The target was Altered inheritance of mitochondria protein 41, mitochondrial, from Eremothecium.

Target sequence: MLMNSAARPMLLFRALARRSASSQAYTDALAHLKQDLKKAMLAKDDTKKTTIRSLLATIKNKEIDSRDKPLDHFALHDIYSKLVAQRRESIDGFLKNGRDDLVQKEQLEMQLIQAYMAALPVASAEELAARADAFLHELKSTHGALPLPKVFAQVSWPTVAQDWNASPAAVRSALAAAFKKSS

Starting binder sequence: QQSIKELKRELRELLKQMPDGDPDTKEDAEEIIEMLEDDDDPDEPKLLQKFIKRMKKKLEKEKKKKQQ

Structure prediction before any mutation:
């Protein structure tokens, strides 16, 4: 049967194209950070330089820690989200202690991270919140009122990143927030 | 205007002249050299020229200090 010699290259191409699309978003985001680091060094923008160096170091450490599962742009979004949350906590602490001088620095670094996070091709907070609301509404009509652990059990976690265009952590957070509002 | 290749060469020569120079500036220069590609952003030659100009000013300042 000679008819399927061309089908083997097409099947491999399709698998590579799918993997390449997710890998490409991550690769492009890293290239953007490195290009911006170069520009920050050339322009003597010390705040941007130190922020990007910290981001790249954090990303590299996560790559080492996840040796069995390559990072994708959803994982990168989670890294940025955690770093933003840490800076919000620092800002709150500095405000309570009257350290307005340190607040401004943390705000500038947080704004840079937020910009890189917003550039990733993931669902917006508004889109994710709307999808979480719709998911809860559908579950209520088909399963009745469920406690939050049972809501999480209804999510197809192995495919959630594709289904929701968001990391599993982001989906979990959006569902928890939507659940709290509706109860 | 100078090409990225010419500017990169000039930056390498400046590094050789700064053995006791500012470690942060030397680290940045070394990292910049590793990151430069000939086909990069068209604004890079202007930015690199400004960086090199700053390095030359620092080198001249260090020479004046040693002459004292």
């Amino acid at each position: 049967m000679l008819m399927n010699s061309a089908a083997r290259p097409m099947l491999l191409f399709r698998a590579l194209a799918r993997r390449s699309a997710s890998s490409q978003a991550y690769t492009d985001a890293l290239a953007h950070l490195k290009q911006d680091l170069k520009k920050a060094m050339l322009a003597k923008d010390d705040t941007k330089k130190t922020t990007i160096r910290s981001l790249l170091a954090t990303i590299k450490n996560k790559e080492i820690d996840s040796r069995d599962k390559p990072l994708d742009h959803f994982a990168l979004h989670d890294i940025y989200s955690k770093l933003v949350a840490q800076r919000r906590e620092s800002i709150d602490g500095f405000l309570k202690n009257g350290r307005d001088d340190l607040v401004q620095k943390e705000q500038l670094e947080m704004q840079l991270i937020q910009a890189y996070m917003a550039a990733l091709p993931v669902a917006s907070a508004e889109e994710l919140a709307a999808r979480a609301d719709a998911f809860l509404h559908e579950l209520k009509s088909t399963h009745g009122a469920l406690p939050l652990p049972k809501v999480f059990a209804q999510v197809s976690w192995p495919t959630v990143a594709q289904d929701w265009n968001a990391s599993p952590a982001a989906v979990r957070s959006a569902l928890a927030a939507a659940f709290k509002k509706s109860s | 205007q100078q090409s990225i290749k010419e500017l990169k060469r000039e930056l390498r020569e400046l590094l050789k002249q700064m053995p006791d120079g500012d470690p942060d500036t030397k680290e940045d220069a070394e990292e910049i050299i590793e990151m430069l590609e000939d086909d990069d952003d068209p604004d890079e030659p202007k930015l690199l020229q400004k960086f090199i100009k700053r390095m030359k000013k620092k080198l001249e300042k260090e020479k004046k200090k040693k002459q004292q």

All structures and binding outcomes described here were predicted rather than measured.

For predicted binding, D28N/E44L/F51Y/R54K was inconsequential, and the starting design remained the current lead. N28 gave up the salt bridges to target K49 and R53, L44 replaced polar bonds to target Q35 and K38 with packing against K38 and K39, and K54 lost steady contact. New contacts may have compensated, including Y51 against target K44 and binder M35 against target L37.

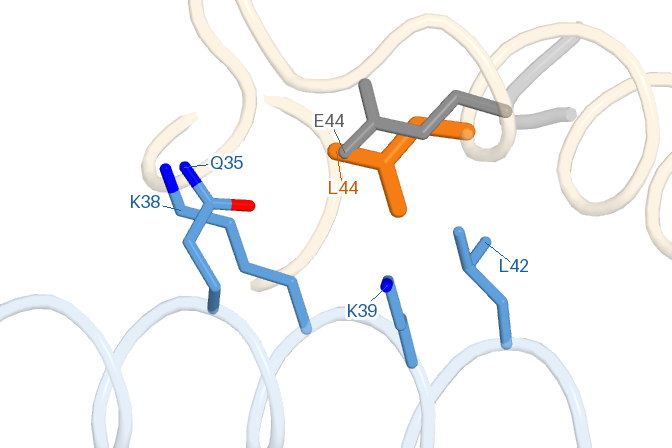
E44L beside target Q35, K38, K39 and L42, with the old side chain in gray, the new one in orange and target residues in blue. In every panel, a dashed line is a polar contact in that particular model; a bond that most other predictions lack is treated as absent in the text.

The E31R/D40A/E44L/L47Y variant was predicted to bind far more weakly than the current lead. No reliable complex emerged. The mutations removed acids that had paired with target R53 and K38, and enlarged a side chain resting on target L42. Arginine at binder position 31 may also have repelled R53.

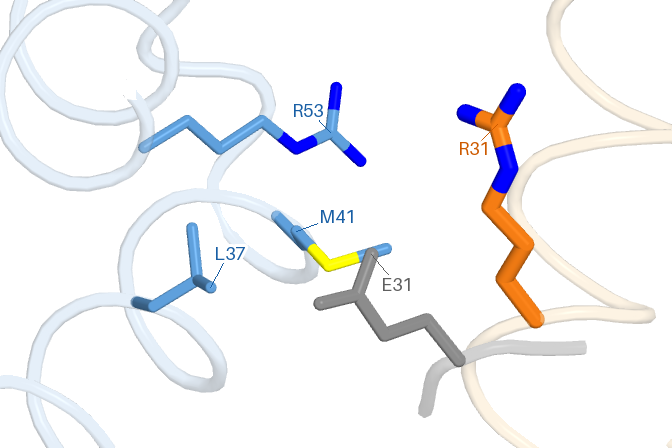
E31R with target L37, M41 and R53.

Once E31L/D40L/E44K/R54Q was introduced, the design became a far weaker binder in the prediction. Its placement on the target was uncertain. The same acids were removed, and a lysine now occupied a position that had faced target K38, suggesting a poor charge match with this basic surface.

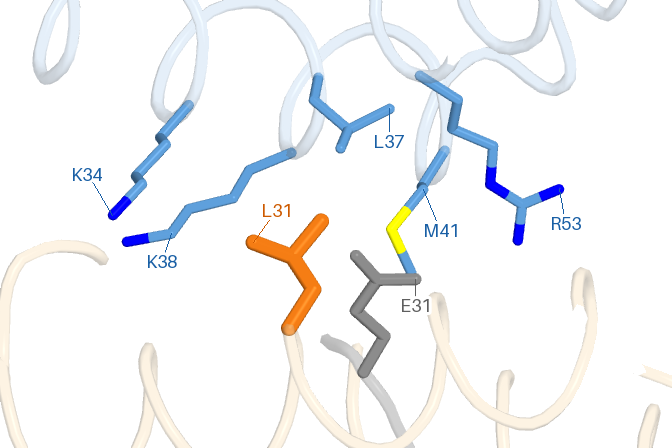
E31L with target K34, L37, K38, M41 and R53.

For modelled binding, E31I/I32Y/L48I/R54W was harmful. The binder shifted, and I31 lay against target M41 and R53 without the former salt bridge, although binder E27 picked one up. Y32 exchanged target L42 for K38, I48 lost L42, and W54 could not keep arginine's hydrogen bond to the L42 backbone. A looser hold around L42 may have contributed.

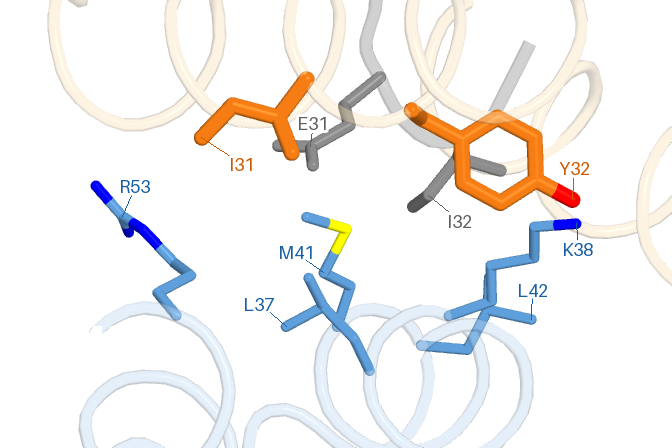
E31I and I32Y with target L37, K38, M41, L42 and R53.

The K16G/E31Q/D43E/E44D variant had stronger predicted binding and became the current lead. In a shifted pose, Q31 replaced the salt bridge to target R53 with a hydrogen bond and packed against L37, M41 and R53. Glutamine plausibly suited a site that mixed nonpolar and charged groups. The shorter D44 kept the hydrogen bond to target Q35 but lost K38, while binder D38 paired with target K34. G16 and E43 made no lasting contact, and no single mutation could be credited.

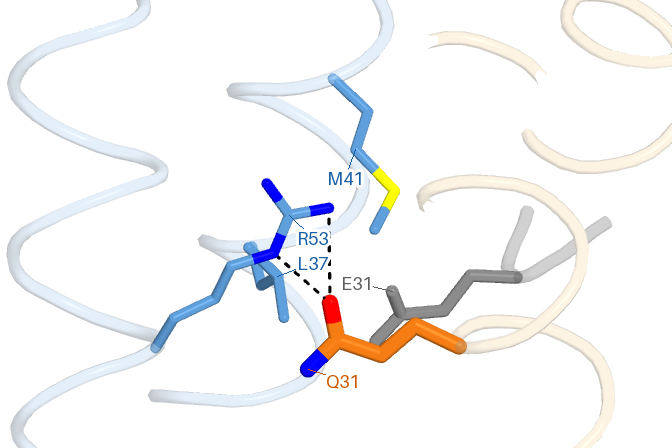
E31Q with target L37, M41 and R53.

With I32L/M35L/L47I/R54Q introduced, the design was predicted to be a tighter binder, and all these mutations were carried forward in the current lead. L35 kept methionine's contacts with target K34, L37 and K38, while L32 moved from M41 to K38 and I47 from K39 and L42 to K38 and K39. Lysine's long hydrocarbon stem can support such packing. Q54 retained a hydrogen bond to the target L42 backbone and removed a positive charge near target K44. Salt bridges to target K34 were lost, but binder D39 and E43 paired with target K38 and K39, respectively. Any of these changes could have contributed.

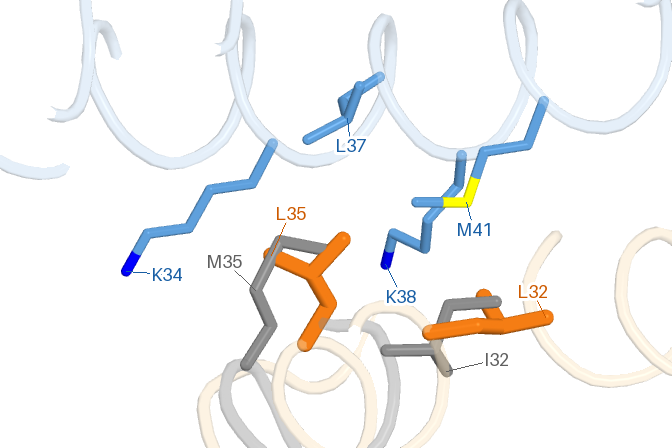
M35L and I32L with target K34, L37, K38 and M41.

For computed binding, L35H/L36I/E43P/I47T was very harmful. The binder had no dependable pose. H35 and T47 brought polar groups to positions that had packed against target K38 and its neighbors. P43 removed the partner of target K39 and may have disturbed the binder's third helix.

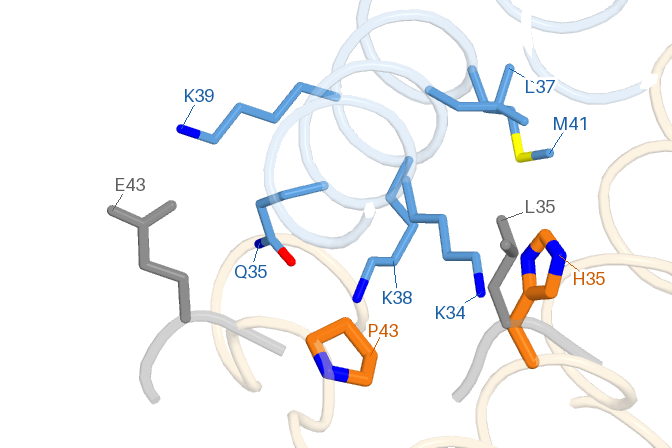
L35H and E43P, with the variant laid onto the earlier design's pose, beside target K34, Q35, L37, K38, K39 and M41.

Predicted binding of the Q31N/L36F/D38P/D41R variant was weaker than that of the current lead. The shorter N31 still hydrogen-bonded to target R53 but no longer packed against it. F36 settled against target K38, P38 made no steady contact, and R41 left target Q35. Binder D39 and D44 lost their salt bridges to K38, and E43 switched from K39 to K38. These losses may have outweighed a new pairing of binder E27 with R53.

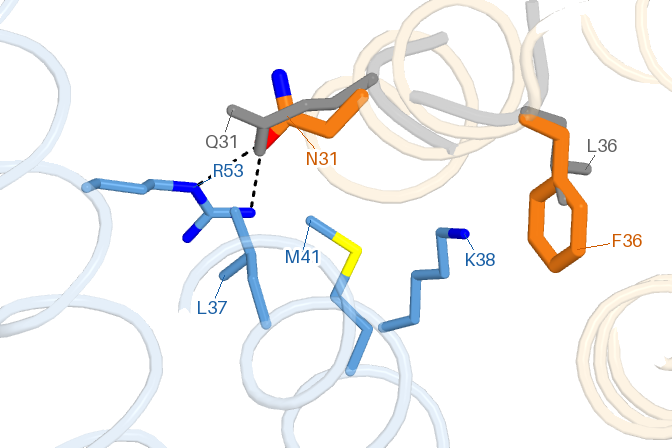
Q31N and L36F with target L37, K38, M41 and R53.

After E27D/L32V/D44E/I47L, the design was expected to be a much weaker binder. No trustworthy complex was obtained, although every mutation was conservative and E44 and L47 restored starting residues. Binder positions 32, 44 and 47 had all touched target K38, so the fit there may have depended on side-chain shape, but the contacts did not establish a cause.

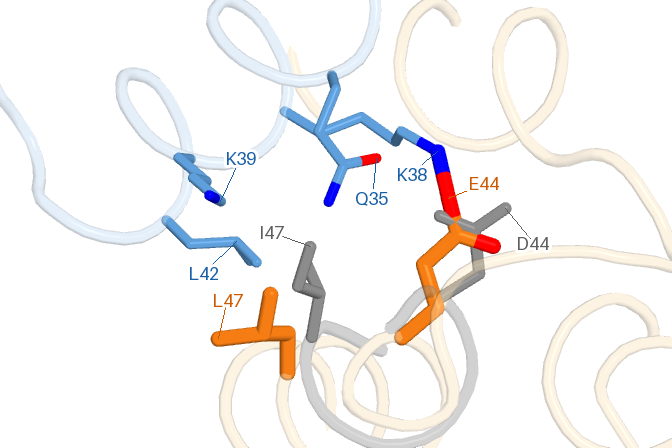
I47L and D44E with target Q35, K38, K39 and L42.

For predicted binding, D28T/L35V/D39S/D44N was strongly detrimental. The binder could not be placed with confidence. The mutations neutralized acids that had paired with target K38, K49 and R53, and shortened the side chain spanning K34, L37 and K38. Both charge pairing and packing probably suffered.

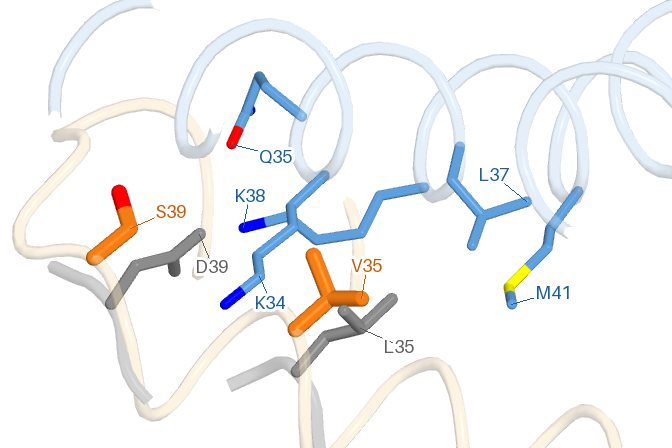
L35V and D39S, with the variant laid onto the earlier design's pose, beside target K34, Q35, L37, K38 and M41.

The E27F/L32Y/I47D/Q54W variant bound far more weakly than the current lead in the model. F27 lay against target R53, and Y32 reached M41 as well as K38. However, D47 left target K38 and K39 for L42, a nonpolar neighbor ill suited to a carboxylate, and W54 lost the hydrogen bond to the L42 backbone. Binder D44 also released K38. The added aromatic contacts apparently did not offset these changes.

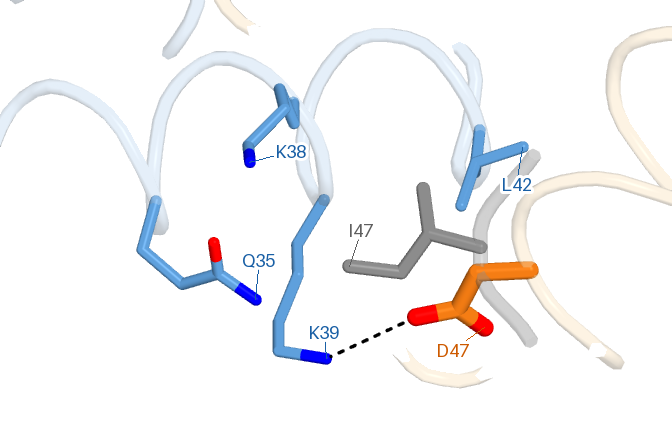
I47D with target Q35, K38, K39 and L42.

Introducing D28E/Q31S/L36E/K50R made the design a far weaker predicted binder. Its pose was unresolved. S31 was probably too short to reproduce glutamine's contacts with target M41 and R53. E28 and R50 kept their charges but lengthened side chains that had rested on target M41 and L42, while E36 added an acid at the interface edge.

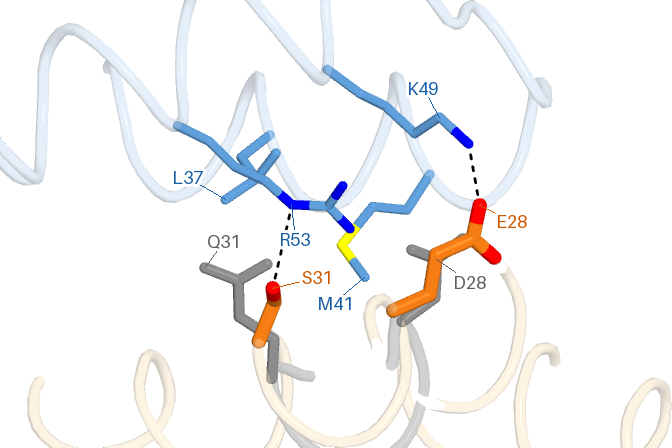
D28E and Q31S with target L37, M41, K49 and R53.

For modelled binding, D28L/D41H/D44Q/Q54I was highly unfavorable. No credible complex resulted. L28 and Q44 could not form the earlier salt bridges to target K49, R53 and K38, I54 had no side-chain donor for the target L42 backbone, and H41 altered a loop contact with target Q35. The combined loss of polar contacts was a plausible cause.

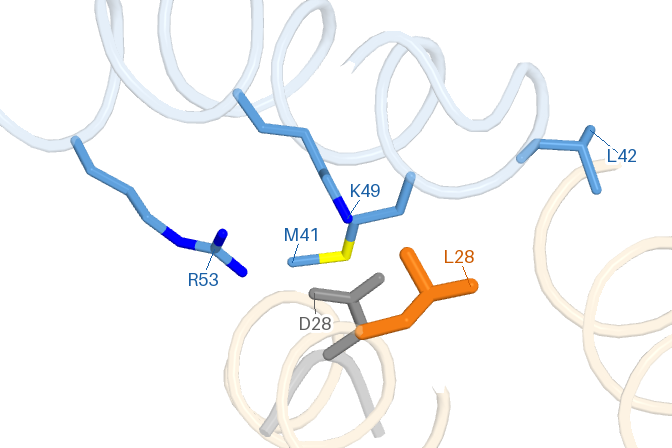
D28L, with the variant laid onto the earlier design's pose, beside target M41, L42, K49 and R53.

Computed binding of the K5P/E34R/D41G/Q67N variant was far below that of the current lead. Of the replaced residues, only D41 had steadily touched the target, at Q35, and G41 did not. Binder D39 and D44 lost target K38, and E43 moved from K39 to K38. Glycine may have loosened the loop, or proline the first helix, but direct contacts explained little of so large a decline.

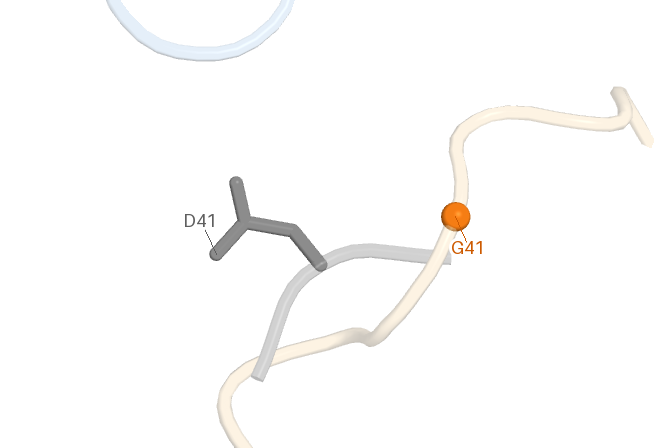
D41G, with the old binder laid onto the new pose and no target residue close enough to be drawn.

With E27R/L35E/E43L/D44N in place, the design became a much weaker binder in the prediction. R27 set a positive charge beside target R53, and E35 lost leucine's packing against target K34, L37 and K38. L43 gave up the salt bridge to target K39, and N44 offered K38 only a hydrogen bond. The outcome suggested that an acid at position 35 could not replace nonpolar packing, even beside lysines.

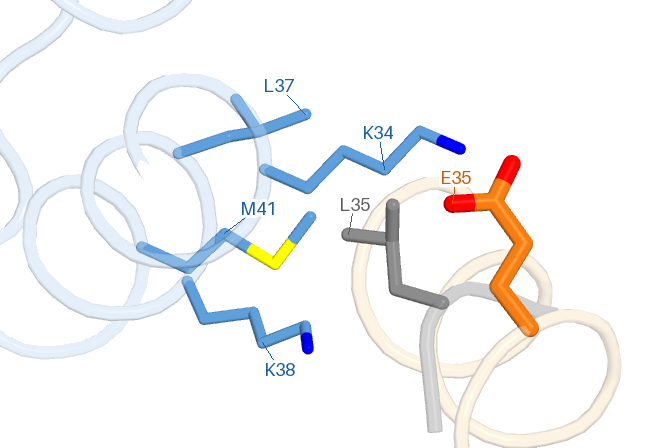
L35E with target K34, L37, K38 and M41.

The best design overall combined K16G/E31Q/D43E/E44D with I32L/M35L/L47I/R54Q. Its interface was confidently modelled, and its predicted binding was far stronger than that of the starting design.

Final binder sequence: QQSIKELKRELRELLGQMPDGDPDTKEDAEQLIELLEDDDDPEDPKILQKFIKQMKKKLEKEKKKKQQ

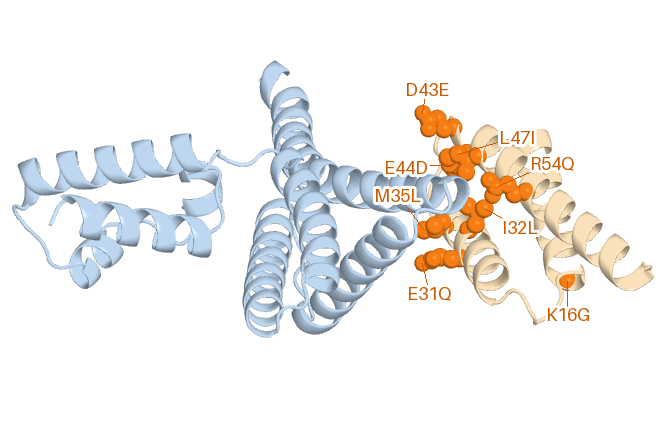
The final complex, with the target in pale blue, the binder in pale orange and side chains that differ from the start as orange spheres.

The predictions favored a binder that laid aliphatic side chains along the target's lysine-rich helix and surrounded them with acids. Binder L32, L35 and I47 enclosed target K38, with L35 also covering K34 and L37, and I47 reaching K39. Binder D39 and D44 paired with K38, E43 with K39, and D28 with K49 and R53, although an early variant lost the salt bridges at positions 28 and 44 without a net penalty. Glutamine suited position 31, against target M41 and R53, and position 54, where it bonded to the L42 backbone without bringing a like charge to K44. Binder D41 on target Q35 and K50 on target L42 completed the interface.

The predictions disfavored removing several acids together, adding positive charge near target K38 or R53, and placing polar residues at binder positions 35 and 47. Variants with tyrosine at 32 and tryptophan at 54, shorter residues at 31, or proline within a helix also fared poorly. Because every variant carried several mutations, these preferences were inferred from combinations rather than established for single residues.